Interviewer: A leucine near the end of a helix meets three nanobody side chains at this site on sirohydrochlorin chelatase from Sessilibacter corallicola.

The target sequence is: MSNPIHENAKCLLIMAHGSRAQQANDEFAAIVEKMKPLLASYQHVEAIFLELCEPSMKRAVEKNYQLGFRKFDIYPMFFNKGKHVGVDIPNQIDACLAEFKNTDIKQLDYFGSFDSFADSMVKHIEQQ

The starting nanobody, our first reference, is: EVQLVESGGGLVQPGGSLRLSCAASGRTSNIYGLGWYRQAPGKGRELVAGIVVSSGYIGYADSVKGRFTISRDNAKNTLYLQMNSLRPEDTAVYYCAFIILSDPYYSGDYTIYWGQGTLVTVSS

Folding the sequences together gives this model.
């Protein structure tokens, strides 16, 4: 019987699609690094990618599971609820749940769904 | 490559203390996490204590919380486990592990390096 390191410790995995243009992946990872100190309800935060770049969800979950994490939130940094948000991410979560025992993995609402998104974009555009 | 050498194991009476050391040599840049694990005869390897370097998170297994302290000396590339109030059920081979990222900007691909283990026997 394994004892989890901390039952309430949560890891946040912020997901982008991934890009063949490595500079885009670097830029996303840098944004996530800036977010880390602001996300006080999580004991660890990192960038993951749906495809084309590491880490995948599976590799990130595996790595943190080795260090005792059992609770994970997945935040999709997607503008739309296409096939990725609706099918691909849930399928990856199901695969992780099957492989990593006693885990709790929750998909958060995707980035494009928050109420103030349009207002934020208007403000950013009007300031230029 | 990274080589890890544990030391400090031995025979100790219940209630006693031991301090385990894990010295790392070789390429030790981009450390993601560090941990102590143990394996009792006939059982699987279990995490005892772990550190996530970037976040500073430190976690302990419930069975050792309050008795064991994980710590690290960055200048010496050495991981420690202070084990106090030892019990017979703490008897195991103790392993250290370093989780090292291939790239400092991604928490992506990684390698886990393991030591060879140090035996701790708690017996009267």
């Amino acid at each position: 019987m394994s004892n989890p390191i901390h039952e309430n410790a949560k890891c946040l995995l912020i997901m982008a699609h991934g890009s063949r243009a490595q500079q885009a992946n670097d830029e996303f990872a840098a944004i996530v690094e800036k977010m880390k100190p602001l996300l006080a309800s999580y004991q660890h935060v990192e960038a993951i990618f749906l495809e084309l770049c590491e880490p995948s969800m599976k590799r990130a979950v595996e790595k943190n599971y080795q260090l005792g994490f059992r609770k994970f939130d997945i935040y999709p940094m997607f503008f739309n609820k296409g096939k990725h948000v609706g099918v691909d991410i849930p399928n990856q979560i199901d695969a992780c749940l099957a492989e990593f025992k006693n885990t709790d993995i929750k998909q958060l609402d995707y980035f494009g769904s928050f109420d103030s998104f349009a207002d934020s974009m208007v403000k950013h555009i009007e300031q230029q | 490559e990274v080589q890890l050498v544990e030391s400090g194991g031995g025979l100790v009476q219940p209630g006693g203390s031991l301090r385990l050391s894990c010295a790392a040599s070789g390429r030790t840049s981009n450390i993601y996490g560090l941990g102590w694990y143990r394996q009792a005869p006939g059982k699987g390897r279990e995490l005892v204590a772990g550190i996530v370097v970037s976040s500073g998170y430190i976690g302990y297994a419930d069975s050792v919380k309050g008795r064991f302290t994980i710590s690290r000396d960055n200048a010496k590339n050495t991981l420690y486990l202070q084990m106090n109030s030892l019990r017979p059920e703490d008897t195991a081979v103790y392993y250290c592990a370093f989780i090292i990222l291939s790239d400092p900007y991604y928490s992506g691909d990684y390698t886990i390096y393991w030591g060879q283990g140090t035996l701790v026997t708690v017996s009267s």

Designer: Structures and binding effects alike are predictions and may be mistaken. Numbering is sequential, not by an antibody scheme. Mutations are always in the binder, and the partners they touch are the target's.

Interviewer: Ser55 hydrogen-bonds to the Gln43 backbone, and Asp109 forms a salt bridge with Arg59. Would Ser55Thr with Asp109Tyr bind less well?

Designer: Yes, less well, by prediction. Threonine keeps the bond, while tyrosine trades the bridge for contact with Glu54. That trade may contribute, but neither mutation is isolated.

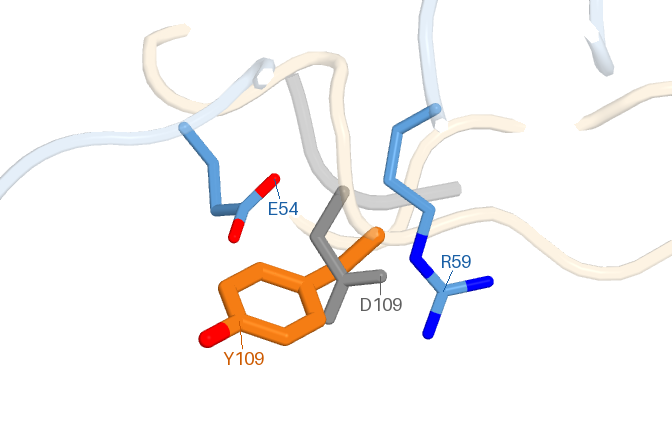
Asp109Tyr beside Glu54 and Arg59, with the old side chain gray, the new orange and target residues blue. In every panel, a dashed line is a polar contact in that particular model; the text follows the consensus of the predictions, so the two can differ.

Interviewer: Tyr110, in CDR3, rests on Arg59 and Lys63 and hydrogen-bonds to Glu62. Does Tyr110Phe damage the interface?

Designer: No, it likely benefits binding, and becomes the reference. Phenylalanine lies against all three, and its backbone bonds to Arg59. Their aliphatic stems probably suit a plain ring.

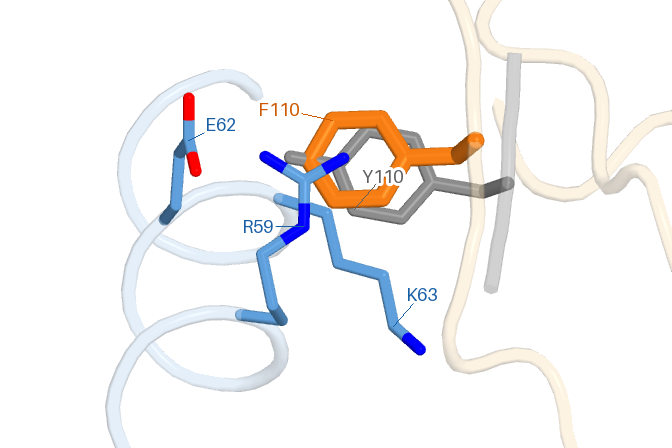
Tyr110Phe with Arg59, Glu62 and Lys63.

Interviewer: Ser107 hydrogen-bonds to Lys63. How do Ser107Asn and Phe110Leu, replacing that ring, affect the bound state?

Designer: It is greatly destabilised in the prediction. Asparagine meets Glu54 instead, and leucine retains only Lys63. Either loss could loosen CDR3.

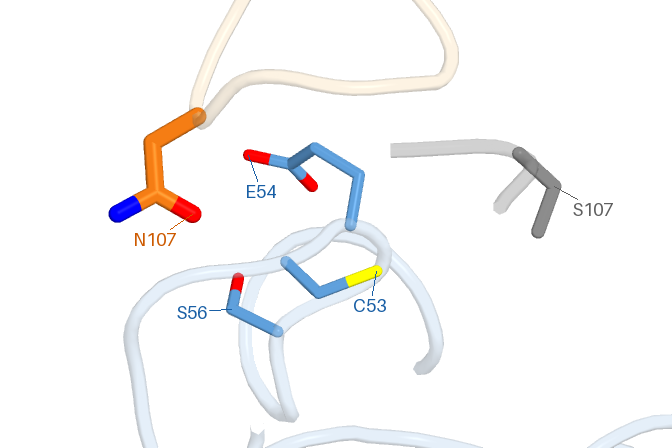
Ser107Asn near Cys53 and Glu54, the old binder laid onto the new pose.

Interviewer: Ser54 grazes Lys36 and His44; Ile112 leans on Gln66. Should Ser54Tyr with Ile112Lys go into affinity maturation?

Designer: No, predicted binding falls. Tyrosine bonds to Glu33 and Lys36, and lysine to Gln66, but the binder's Tyr37 and Ile99 lose contacts with Gln66. The new bonds apparently don't compensate.

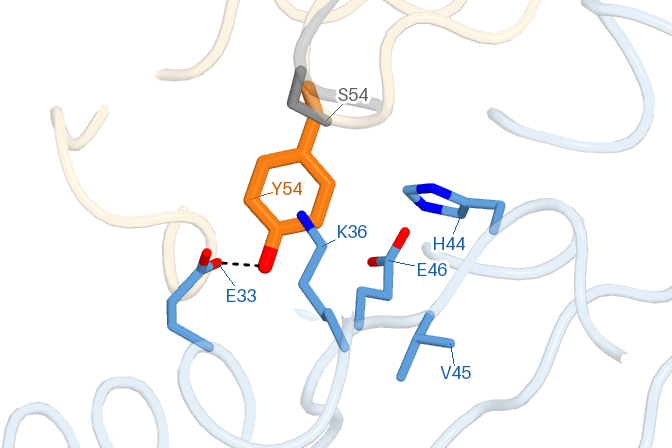
Ser54Tyr with Glu33, Lys36 and His44.

Interviewer: Tyr57, in CDR2, covers His6, Gln43 and Phe69. Would Tyr57Glu bind less well?

Designer: Yes, far less well in the model, with no dependable placement. A carboxylate probably fits badly against the nonpolar ring of Phe69.

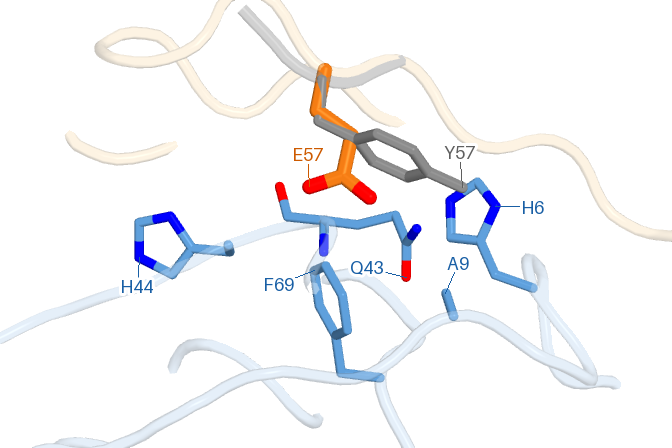
Tyr57Glu laid onto the earlier pose, near His6, Gln43 and Phe69.

Interviewer: Tyr106 touches Gln22 and Cys53, while Asp109 pairs with Arg59. Do Tyr106Gln and Asp109Phe damage the interface?

Designer: No, binding likely holds, though the reference stays. Glutamine preserves a hydrogen bond to Gln22, and phenylalanine lies against Glu54 and Arg59. Packing may substitute for the salt bridge.

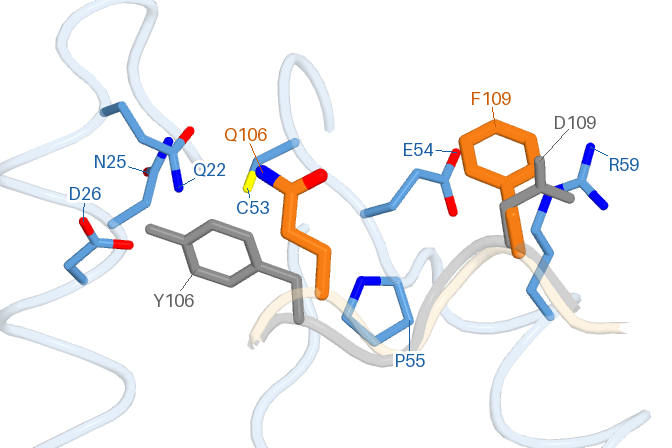
Tyr106Gln and Asp109Phe with Gln22, Cys53, Glu54 and Arg59.

Interviewer: Gly59 brushes Ile5 and His6; Ser107 still bonds to Lys63. What is the impact of Gly59Gln with Ser107Phe?

Designer: The modelled complex is stabilised, and both carry forward. Glutamine bonds to the Leu67 backbone and touches Gly68; phenylalanine settles on Asp26, Ala29 and Cys53. Both plausibly fill unused space, so credit is unresolved.

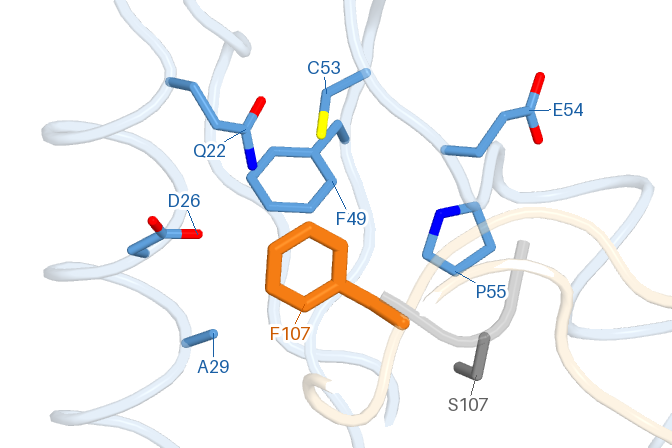
Ser107Phe with Asp26, Ala29 and Cys53.

Interviewer: With Phe107 on that patch and Ile112 on Gln66, should Phe107Tyr and Ile112Phe advance?

Designer: No, they seem to undermine predicted binding severely. Phe112 still meets Gln66, but Tyr107 leaves the patch, bonding to Glu33, Lys36 and Lys63. Its hydroxyl may favor polar surroundings.

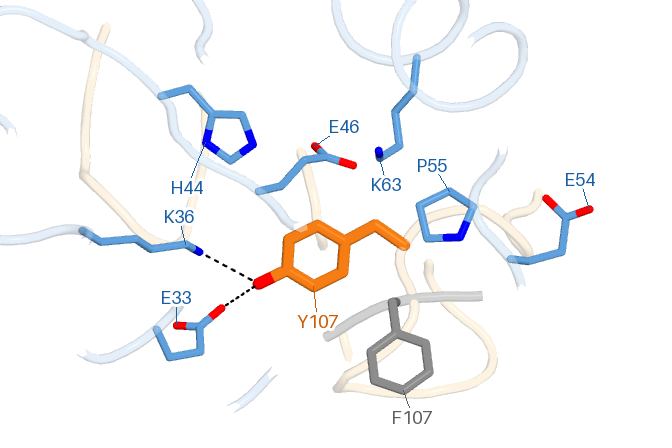
Phe107Tyr with Glu33, Lys36, Glu46 and Lys63.

Interviewer: Ser55 now skims Gln43, and Phe110 spans Arg59, Glu62 and Lys63. Would Ser55Pro with Phe110Tyr bind less well?

Designer: Yes, far less well, as computed. Tyrosine hydrogen-bonds to Arg59 and Glu62 but stops packing against the latter, echoing the earlier preference for phenylalanine. Proline hardly meets Gln43 and might also strain CDR2.

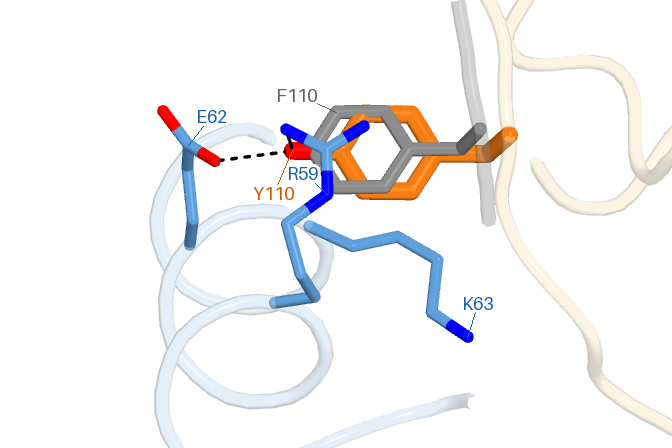
Phe110Tyr with Arg59, Glu62 and Lys63.

Interviewer: Gln59 bonds to the Leu67 backbone, and Phe110 holds its three partners. Do Gln59Ile and Phe110Ile damage the interface?

Designer: Yes, binding likely suffers greatly. Ile59 touches Leu67, Gly68 and Phe69 but cannot make that bond. Ile110 reaches only Lys63, and the binder's Asp109 loses its salt bridge. Either substitution could be responsible.

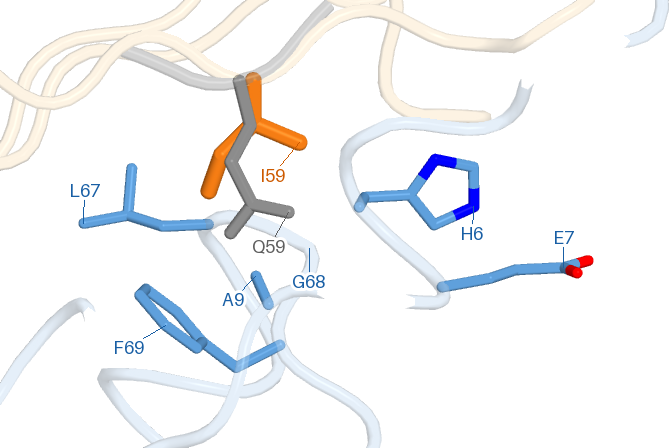
Gln59Ile with Leu67, Gly68 and Phe69.

Interviewer: Tyr57 now covers Ala9, Gln43 and Phe69, while Gly108 grazes Glu54, Pro55 and Lys63. How would you characterise Tyr57Phe with Gly108Asn?

Designer: The predicted bound state is essentially unaltered, so neither is kept. Phenylalanine retains all three partners, suggesting the hydroxyl is dispensable. Asparagine makes only glancing contact.

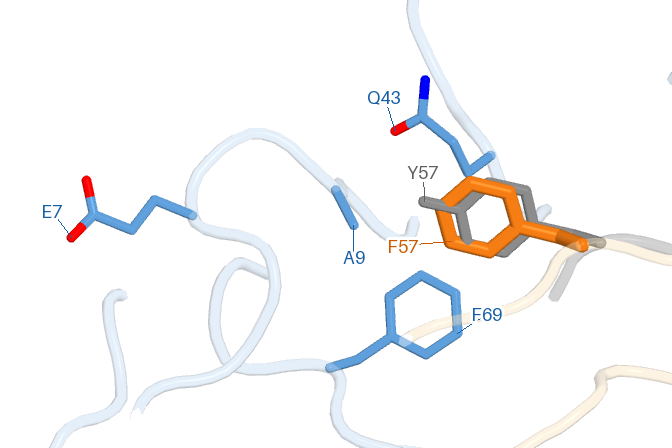
Tyr57Phe with Ala9, Gln43 and Phe69.

Interviewer: Gly33, in CDR1, just reaches Leu67, and Gly108 lies near Glu54. Should Gly33Phe with Gly108Glu go forward?

Designer: No, predicted binding drops steeply and no reliable pose emerges. A ring may crowd Leu67, or glutamate may repel Glu54.

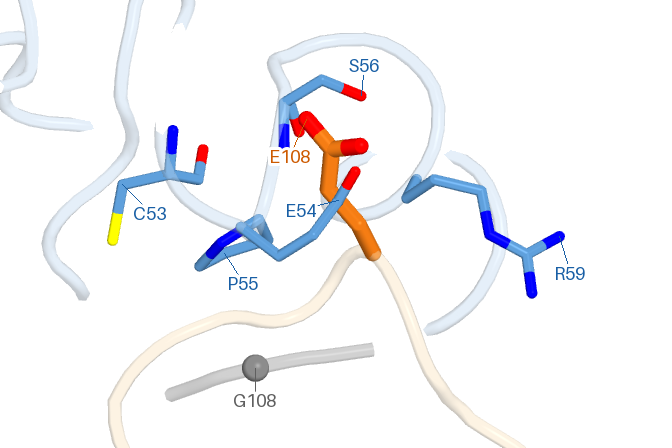
Gly108Glu laid onto the earlier pose, near Glu54, Pro55 and Arg59.

Interviewer: Gly33 and Ile51 both lightly touch Leu67. Would Gly33Met with Ile51Thr bind less well?

Designer: Yes, much less well by prediction, without a trustworthy pose. Bulk at binder position 33 is again suspect, though threonine could disturb the nanobody's own packing.

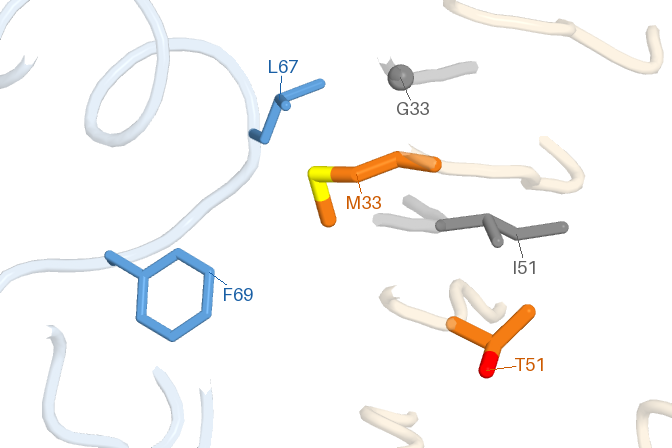
Gly33Met and Ile51Thr near Leu67 and Phe69.

Interviewer: Gln59 meets Leu67 and Gly68; Asp109 bridges to Arg59 near the like-charged Glu54. Do Gln59Ser and Asp109Ala damage the interface?

Designer: Yes, binding likely suffers badly. Serine keeps the backbone bond but loses Gly68. Alanine gives up the bridge without the packing phenylalanine offered. Both may simply be too short.

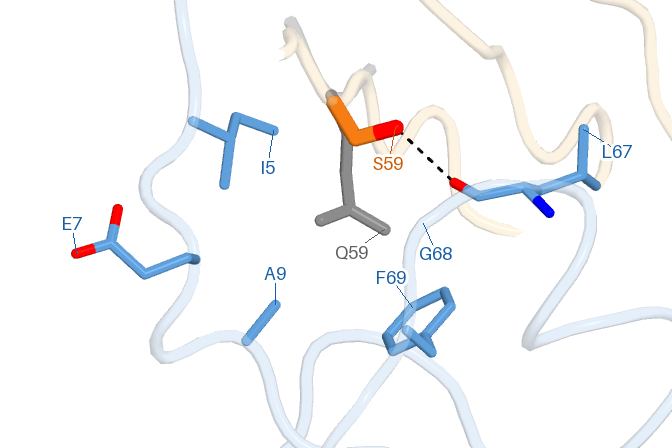
Gln59Ser with Leu67, Gly68 and Phe69.

Interviewer: Ile58 has no lasting target contact. What does Ile58Thr do to the bound state?

Designer: It is about unchanged in the model, and the reference stands. Threonine also stays clear of the target, which probably explains the tolerance.

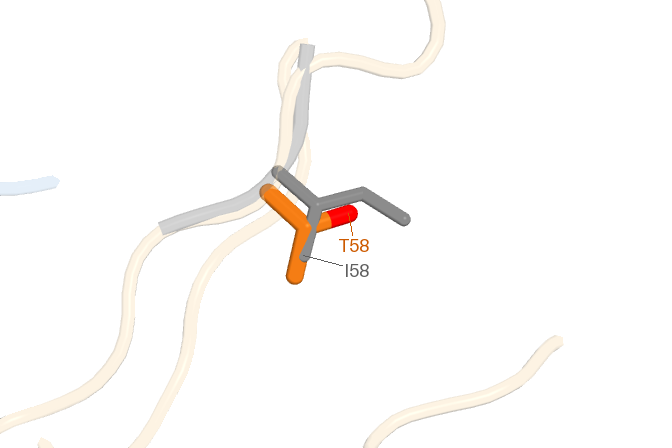
Ile58Thr, with no target residue close enough to draw.

Interviewer: Tyr57 rests on Ala9, Gln43 and Phe69; Tyr105 has no regular partner. Should Tyr57Leu with Tyr105Gly enter maturation?

Designer: Yes, they seem to boost predicted binding, giving a new reference. Leucine keeps only Phe69, glycine has no steady contact, and the binder's Ile99 gains Lys63. These contacts don't readily explain the improvement.

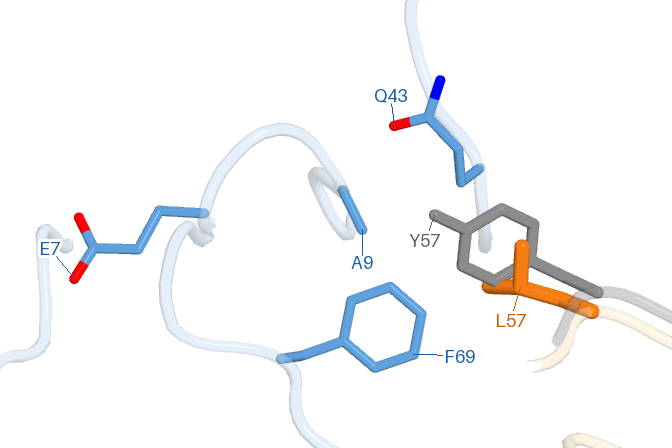
Tyr57Leu with Ala9, Gln43 and Phe69.

Interviewer: Gly33 borders Leu67, and Phe110 spans Arg59, Glu62 and Lys63. Would Gly33His with Phe110Met bind less well?

Designer: Yes, predicted binding is far weaker, with no convincing pose. Histidine may crowd Leu67, while methionine lacks the ring's flat face.

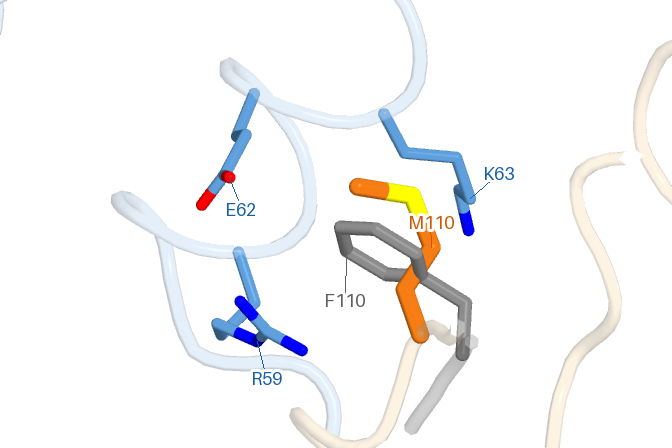
Phe110Met laid onto the earlier pose, near Arg59, Glu62 and Lys63.

Interviewer: Does Phe110Gly alone, removing the ring from those three partners, damage the interface?

Designer: Yes, binding likely suffers greatly. Glycine holds none of them, and the binder's Gly108 loses its backbone bond with Glu54. The ring appears to anchor the loop.

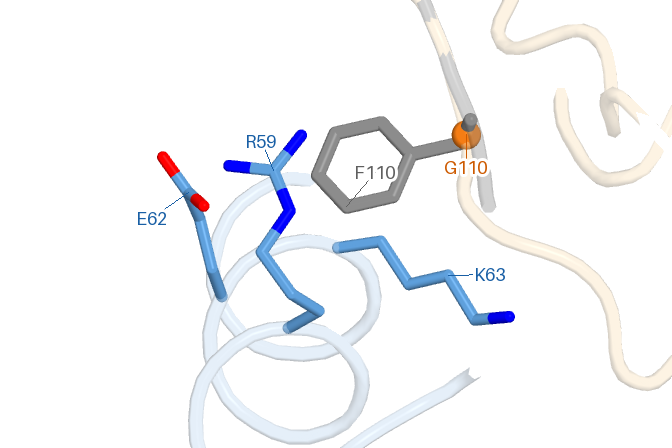
Phe110Gly with Arg59, Glu62 and Lys63.

Interviewer: Which design comes out best?

Designer: The one carrying Tyr57Leu, Gly59Gln, Tyr105Gly, Ser107Phe and Tyr110Phe. It is predicted to bind far better than the start, with a confidently modelled interface.

Its sequence is: EVQLVESGGGLVQPGGSLRLSCAASGRTSNIYGLGWYRQAPGKGRELVAGIVVSSGLIQYADSVKGRFTISRDNAKNTLYLQMNSLRPEDTAVYYCAFIILSDPGYFGDFTIYWGQGTLVTVSS

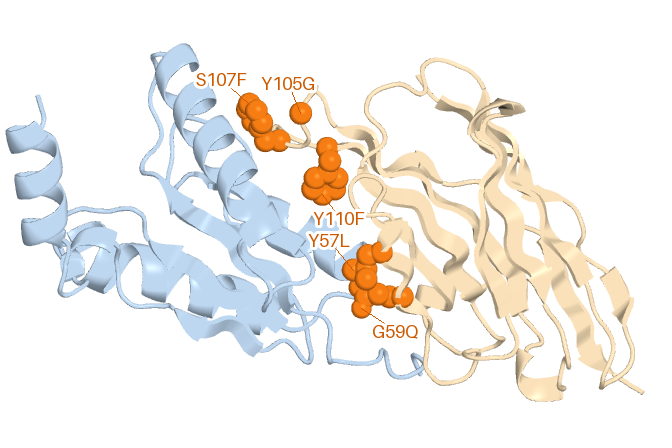
The final complex, target pale blue and binder pale orange, with changed side chains as orange spheres.

Interviewer: What does this target want from a binder?

Designer: The predictions most clearly favor phenylalanine at binder position 110, across the target's Arg59, Glu62 and Lys63. They also favor an uncharged, hydrophobic residue at 57 against Phe69 and, on evidence from paired mutations, glutamine at 59 reaching Leu67 and Gly68, and phenylalanine at 107 over Ala29. Aspartate at 109 pairs with Arg59, though a ring can be tolerated there.

The binder's Tyr32, never varied, bonds to His44, Glu46 and Asn64 and joins its Leu47 and Ile99 around the target's Leu67. The predictions argue against glutamate at 57, losing the ring at 110 and enlarging Gly33, although Gly33 never changes alone. Extra hydrogen bonds are no guarantee of better predicted binding when they displace packing.